# Editing a minibinder against a folate-pathway pyrophosphokinase

The target is 2-amino-4-hydroxy-6-hydroxymethyldihydropteridine pyrophosphokinase from Candidatus Abyssubacteria, and the binder is a helical protein of 70 residues.

Target sequence: MRLCGSRNNKKQPGKVTTAYLGLGSNLGDREANINWALVELVRTAGCSLIKVSSLYETKPVGITEQPDFYNVAVAIQTDLAPKELLRRLKEVERKVGREKTFKWGPRVIDIDILLYDEMSVTEDNLEIPHPEMQHRAFVLAPLSEIAPSAKHSATGRTVRQMSEEIGSEGVSKLSR

Starting binder: DEEDEEEEKQIEELAEMLKEFAKTKNHEDFIELLKELLSFYKKAGEGAPSKIRQLLKVFYFMYKRMKKRQ

A model of the two together, with the target as the first chain:
């Protein structure tokens, strides 16, 4: 018997799961980087793009010469397990901006797995729900736009609840 | 098979057009991309592959940003 049955919090074979991603860029043409990443995400086997939030801009805290971040939240459907999804997303990060930067230059896009259905995952280089998401307005604001009812598996709180708790200071929606 | 390979080639061509538009944001490039997308969609008909529909969502995301700037 190849499978002895389902396991709690394990993905069953053939099941399509909803995952939520955060994309951010503060280097170069930030909007172009995000657009490019979205194209590469669509080209990723095992991932289907379902929804993209508006574009958000996050102002840095304090005095800095760093550009503001552009951020979006993305909903995908995927049949990839969390670790394989991460590997594929790291490939997307590497592809974006390669024509414009040195091979060893700074990464121009960050892609984070925020939620993977209501699962909890803790591994050396992967933690889901993302450990900082509940404290980051630049994550919660765009995510609440597209998935207000999605739940943080560790706390049971919805994205809307977390977003309302921390507010949106320093975060502006650009596409309203 | 041969139809699957042609479809993948068409998807890659559309993706490259979207990538180029993402870099330039030129209005003439936007119009050309729109014409190509409409031609591609009409050619595919109601059976448009899932990847084409997803690329159209990315195009719409880009288009909303262009429309707002005007």
């Amino acid at each position: 018997m190849r499978l002895c049955g389902s396991r709690n919090n394990k993905k069953q074979p053939g099941k399509v799961t909803t995952a939520y991603l955060g994309l951010g860029s503060n280097l170069g043409d930030r909007e172009a980087n995000i657009n490019w990443a979205l194209v590469e995400l669509v080209r990723t086997a095992g991932c289907s793009l379902i929804k993209v939030s508006s574009l958000y801009e996050t102002k840095p805290v304090g005095i800095t010469e760093q550009p503001d971040f552009y951020n979006v939240a993305v909903a995908i459907q995927t049949d990839l397990a969390p670790k394989e999804l991460l590997r594929r997303l790291k490939e997307v990060e590497r592809k974006v901006g390669r024509e414009k930067t040195f091979k060893w230059g700074p990464r121009v896009i960050d892609i984070d797995i925020l939620l993977y259905d209501e699962m909890s995952v803790t591994e050396d280089n992967l933690e889901i729900p993302h450990p900082e998401m509940q404290h980051r307005a630049f994550v919660l604001a765009p995510l609440s736009e597209i998935a207000p009812s999605a739940k943080h598996s560790a706390t049971g709180r919805t994205v809307r609840q977390m977003s309302e708790e921390i507010g949106s200071e320093g975060v502006s929606k650009l596409s309203r | 098979d041969e139809e699957d390979e042609e479809e993948e080639k068409q998807i890659e061509e559309l993706a490259e057009m979207l990538k180029e538009f993402a870099k330039t944001k030129n209005h003439e490039d936007f119009i050309e991309l729109l014409k190509e997308l409409l031609s591609f969609y009409k050619k595919a008909g109601e059976g448009a592959p899932s990847k084409i529909r997803q690329l159209l969502k990315v195009f719409y995301f880009m288009y909303k940003r262009m429309k707002k700037r005007q």

The site on the target spans a helix face from E31 to R43, a neighboring strand from C47 to V52, and nearby residues including L55, V72, L174 and S175. All structures and binding outcomes here are predictions, with no measurements behind them. Each mutant is made from, and compared with, the best design so far, called the baseline.

## V58I

V58, in binder helix 3, rests against target L38. With isoleucine there, predicted binding is weaker. I58 also reaches target V39, V42 and L49, but binder F61 loses contact with target V72. The extra methyl group may crowd the interface and shift that ring.

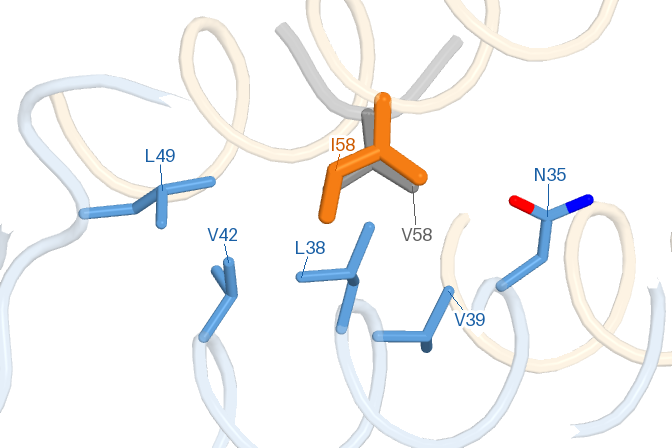
V58I near target N35, L38, V39, V42 and L49, with the old side chain gray, the new one orange and target residues blue. Each close-up shows one of several predicted models, with close polar atoms joined by dashes; the text counts only contacts that most of the models share.

## K25N and K51H

Binder loop residue K25 forms salt bridges with target D29 and E31. Binder K51, in helix 3, touches target V42 and hydrogen-bonds to the backbone of V42 and C47. Computed binding goes down sharply, and no reliable pose emerges. Losing either lysine's polar contacts could be responsible.

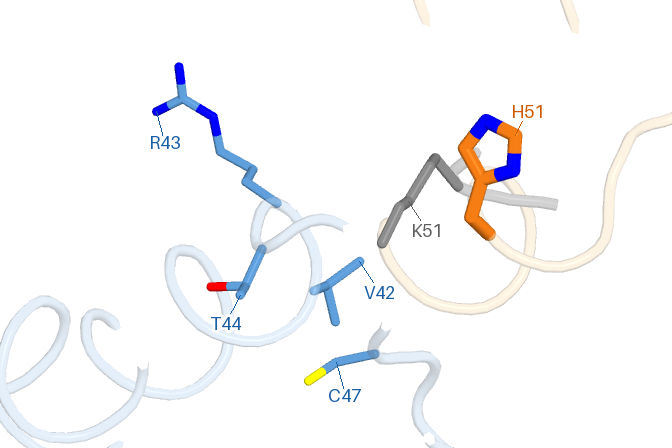
K51H beside target V42, R43, T44 and C47.

## R69K

R69, near the end of binder helix 3, has no lasting target contact. Predicted binding is essentially unchanged, so the baseline stands. Lysine keeps the charge and likewise finds no partner.

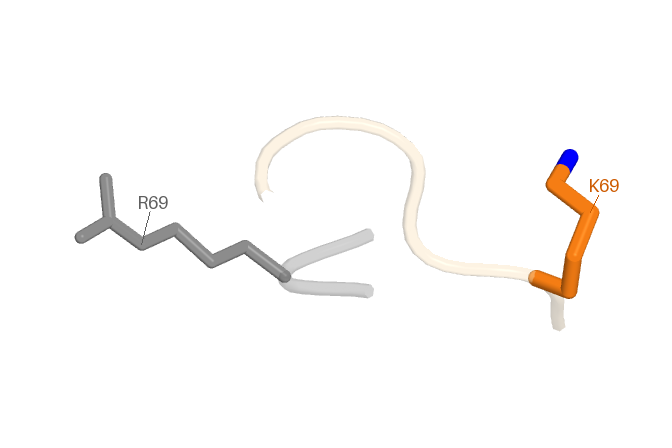
R69K, with the old binder laid onto the new pose and no target residue close enough to draw.

## A22R and K68D

Binder A22, in helix 1, grazes target A32, N35 and W36, while K68 in helix 3 brushes target L174. The calculation strongly disfavors this pair. Without a dependable pose, the cause is uncertain: arginine may be too bulky, or the charge reversal may be costly.

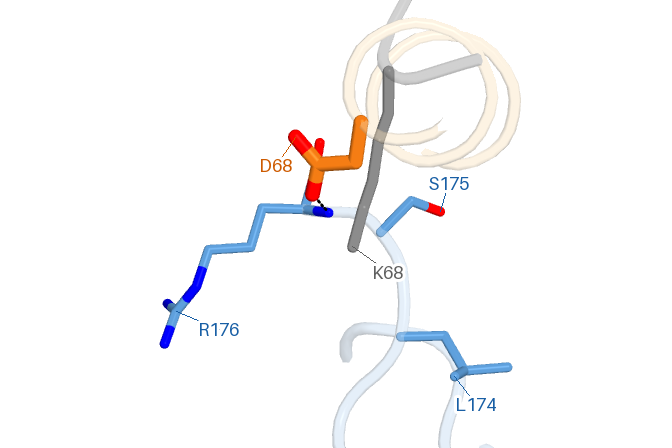
K68D near target L174, S175 and R176.

## V58N and R69K

Binder V58 contacts target L38, and R69 has no steady partner. The mutant is predicted to destabilize the complex greatly, leaving no trustworthy pose. Since R69K alone is neutral, V58N is the likely cause, presumably because it puts a polar amide against a hydrophobic patch.

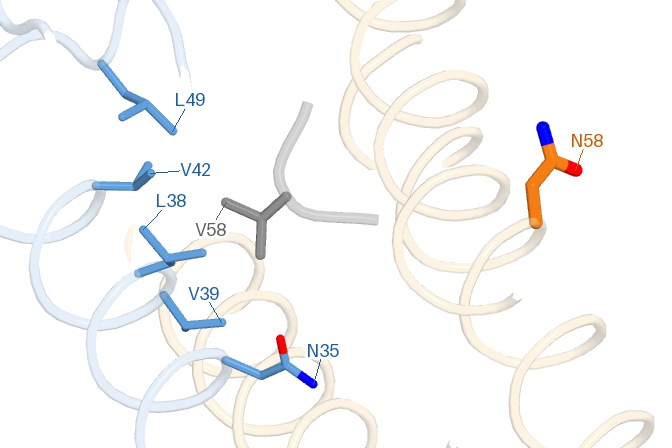
V58N laid onto the earlier design's pose, with target N35, L38, V39, V42 and L49.

## K57I and K68A

In binder helix 3, K57 hydrogen-bonds to the backbone of target I50, and K68 just reaches target L174. Computed binding goes up, and both edits enter the baseline. I57 lies against target L49 and I50, while A68 only skims target L174 and S175. Nonpolar packing on the strand plausibly outweighs the lost hydrogen bond, though neither edit is tested alone.

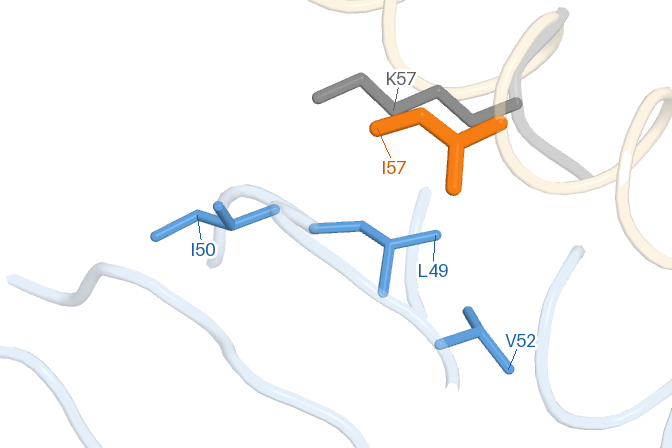
K57I with target L49, I50 and V52.

## D29S and M62I

Binder D29, in helix 2, makes no steady target contact, and M62 in helix 3 leans on target N35. The predicted effect is negative. S29 remains unengaged and I62 still touches N35, so the contacts do not explain the loss.

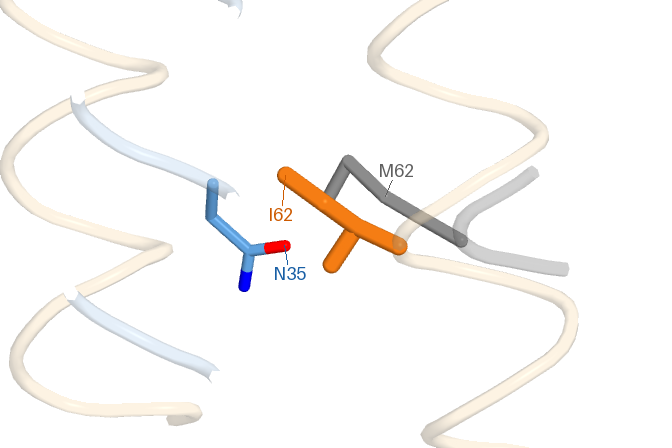
M62I next to target N35.

## A22I and L55V

In this baseline, binder A22 sits against target N35, and binder L55, in helix 3, against target V42. Computed binding holds about level, and neither edit is kept. I22 covers target A32, N35 and W36, but V55 hardly reaches V42. Binder E16 also loses its salt bridge to target R43, and binder K51 its packing against V42. Gains and losses may cancel.

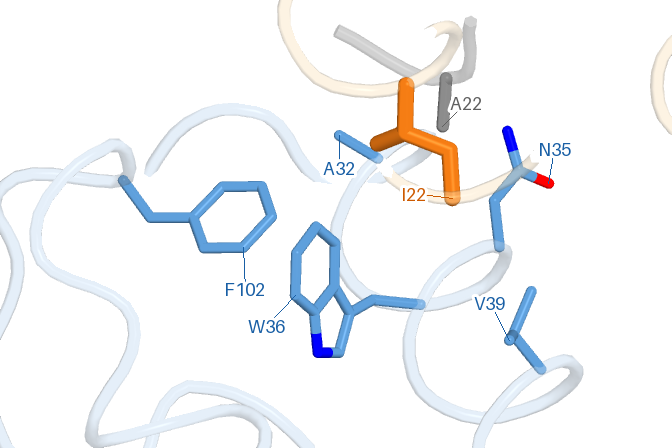
A22I among target A32, N35, W36, V39 and F102.

## K25R and M62N

Binder K25 pairs with target D29, and M62 contacts target N35. Predicted binding is much weaker, and the binder cannot be placed reliably. K25R preserves the charge, which makes the loss of a nonpolar side chain at 62 the likelier, though unproven, cause.

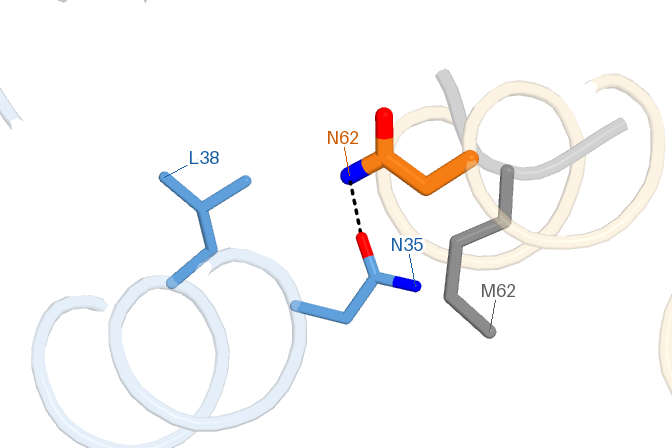
M62N near target N35 and L38.

## P49R

P49, early in binder helix 3, has no persistent target contact. The edit is favored by the calculation and carried forward. R49 gains no partner, and binder K51 stops packing against target V42, so contacts offer no explanation. Replacing proline might change how the helix begins, or arginine might help through its charge.

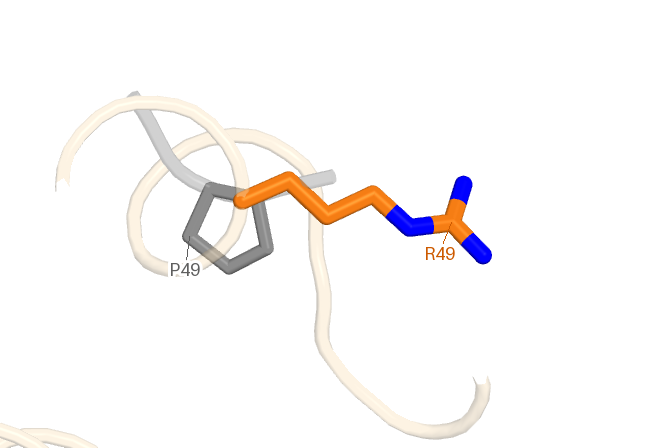
P49R, with no target residue near enough to draw.

## Q54H and V58I

Binder Q54, in helix 3, lies against target V42, S48 and L49 and hydrogen-bonds to the L49 backbone. Binder V58 touches target L38. The predicted effect is strongly negative, with no credible pose. V58I alone cost less on an earlier baseline, which suggests that histidine adds harm, perhaps by failing to reproduce glutamine's bond to the strand.

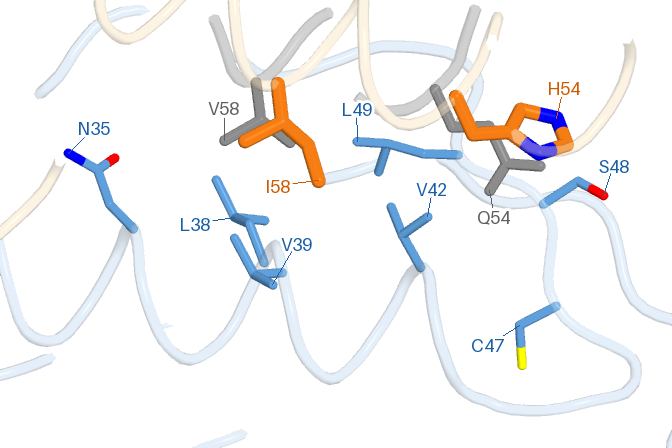
Q54H and V58I with target N35, L38, V39, V42, C47, S48 and L49.

## K19L and R65N

Binder K19, in helix 1, contacts target W36 and V39 and pairs with E40, close to the positive R43. Binder R65, in helix 3, touches target E31 and L55, with a salt bridge to E31 and a hydrogen bond to the L174 backbone.

The mutant is predicted to stabilize the complex and becomes the baseline. L19 keeps the W36 and V39 contacts. N65 still touches target L55 and hydrogen-bonds to target S175, against which binder A68 now settles. Relief of charge repulsion and a closer fit to the loop may each help offset the lost salt bridges.

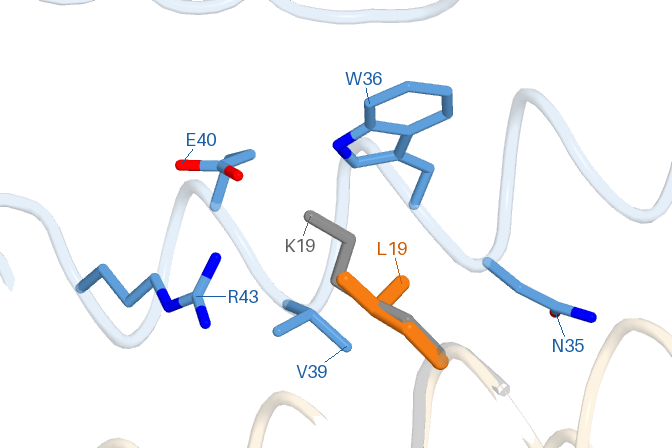
K19L beside target N35, W36, V39, E40 and R43.

## E32K

Binder E32, in helix 2, has no regular partner on the target. The predicted effect is neutral, and the edit is dropped. K32 finds no partner either, which probably explains why reversing the charge matters little.

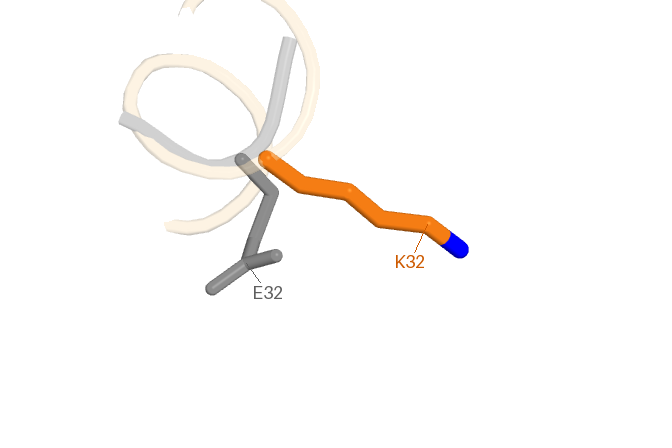
E32K, with no target residue within drawing distance.

## H27L and M62V

Binder H27, in helix 2, lacks a steady target contact, while M62 rests on target N35. Predicted binding is stronger, so both edits join the baseline. L27 stays unengaged, V62 keeps the N35 contact, and binder K25 loses its salt bridge to target D29. These contacts do not account for the gain. A compact valine may fit better, or leucine may steady the binder's fold.

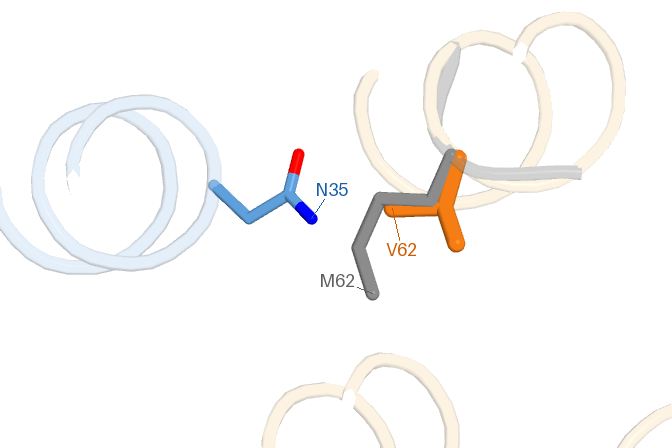
M62V alongside target N35.

## E16R and I57A

Binder E16, in helix 1, forms a salt bridge with target R43, and I57 covers target L49 and I50. Computed binding goes down. R16 only grazes R43 and A57 has no steady contact, although binder K64 now touches target S175. Both like-charge repulsion and lost hydrophobic packing could contribute.

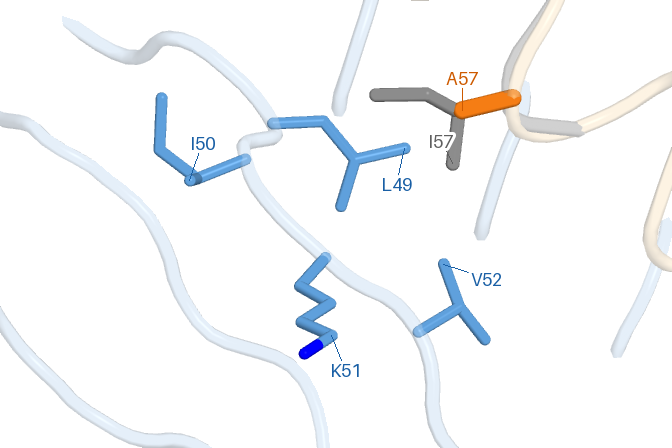
I57A near target L49, I50, K51 and V52.

## V62S and R69K

Binder V62 contacts target N35, and R69 by now forms a salt bridge with target E31. The pair is disfavored by the calculation. S62 hydrogen-bonds to N35 and K69 retains the bridge, while binder F61 and N65 gain contacts with target N35 and E31, respectively. As with M62N, a polar residue at 62 is the suspect, but R69K may no longer be neutral now that it has a partner.

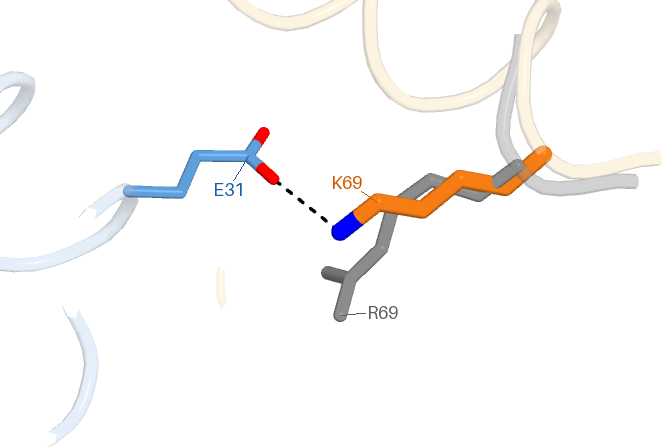
R69K with target E31.

## A22L

Binder A22 lightly brushes target N35. Leucine is predicted to destabilize the complex, so alanine stays. L22 packs against N35, a contact that does not itself explain the loss. The position may have little room, consistent with the lack of gain in the mutants carrying arginine or isoleucine there.

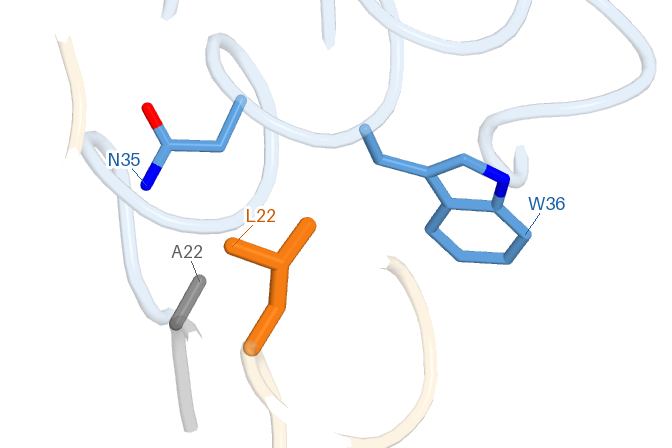
A22L beside target N35 and W36.

## The final design and what the target wants

The best design carries K19L, H27L, P49R, K57I, M62V, R65N and K68A, and its predicted binding is far stronger than that of the start.

Final binder: DEEDEEEEKQIEELAEMLLEFAKTKNLEDFIELLKELLSFYKKAGEGARSKIRQLLIVFYFVYKNMKARQ

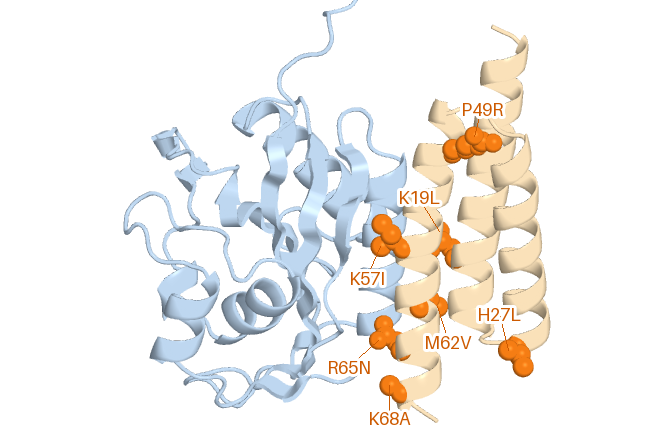
The final complex, with the target pale blue, the binder pale orange and side chains that differ from the start as orange spheres.

The predictions favor a hydrophobic face on binder helix 3. Binder L55 meets target V42, I57 covers target L49 and I50, V58 meets target L38, and V62 rests on target N35. Binder F61, never edited, sits among target I34, L38, V52, L55 and V72. From helix 1, L18 and L19 add nonpolar contact with target V39, and L19 also covers target W36.

Around this core, the favored design places matched polar groups. Binder K51 and Q54 hydrogen-bond to the target backbone, and N65 to target S175, with a small A68 alongside. Acidic E12 and E16 face target R43, and basic R69 faces target E31. The calculation also prefers arginine to proline at binder position 49, without any steady contact.

The predictions argue against enlarging binder A22 or V58, even when that adds contacts. Less certainly, since the evidence comes from paired edits, they discourage polar residues at 58 or 62, alanine at 57, histidine at 51 or 54, and positive charge near target R43.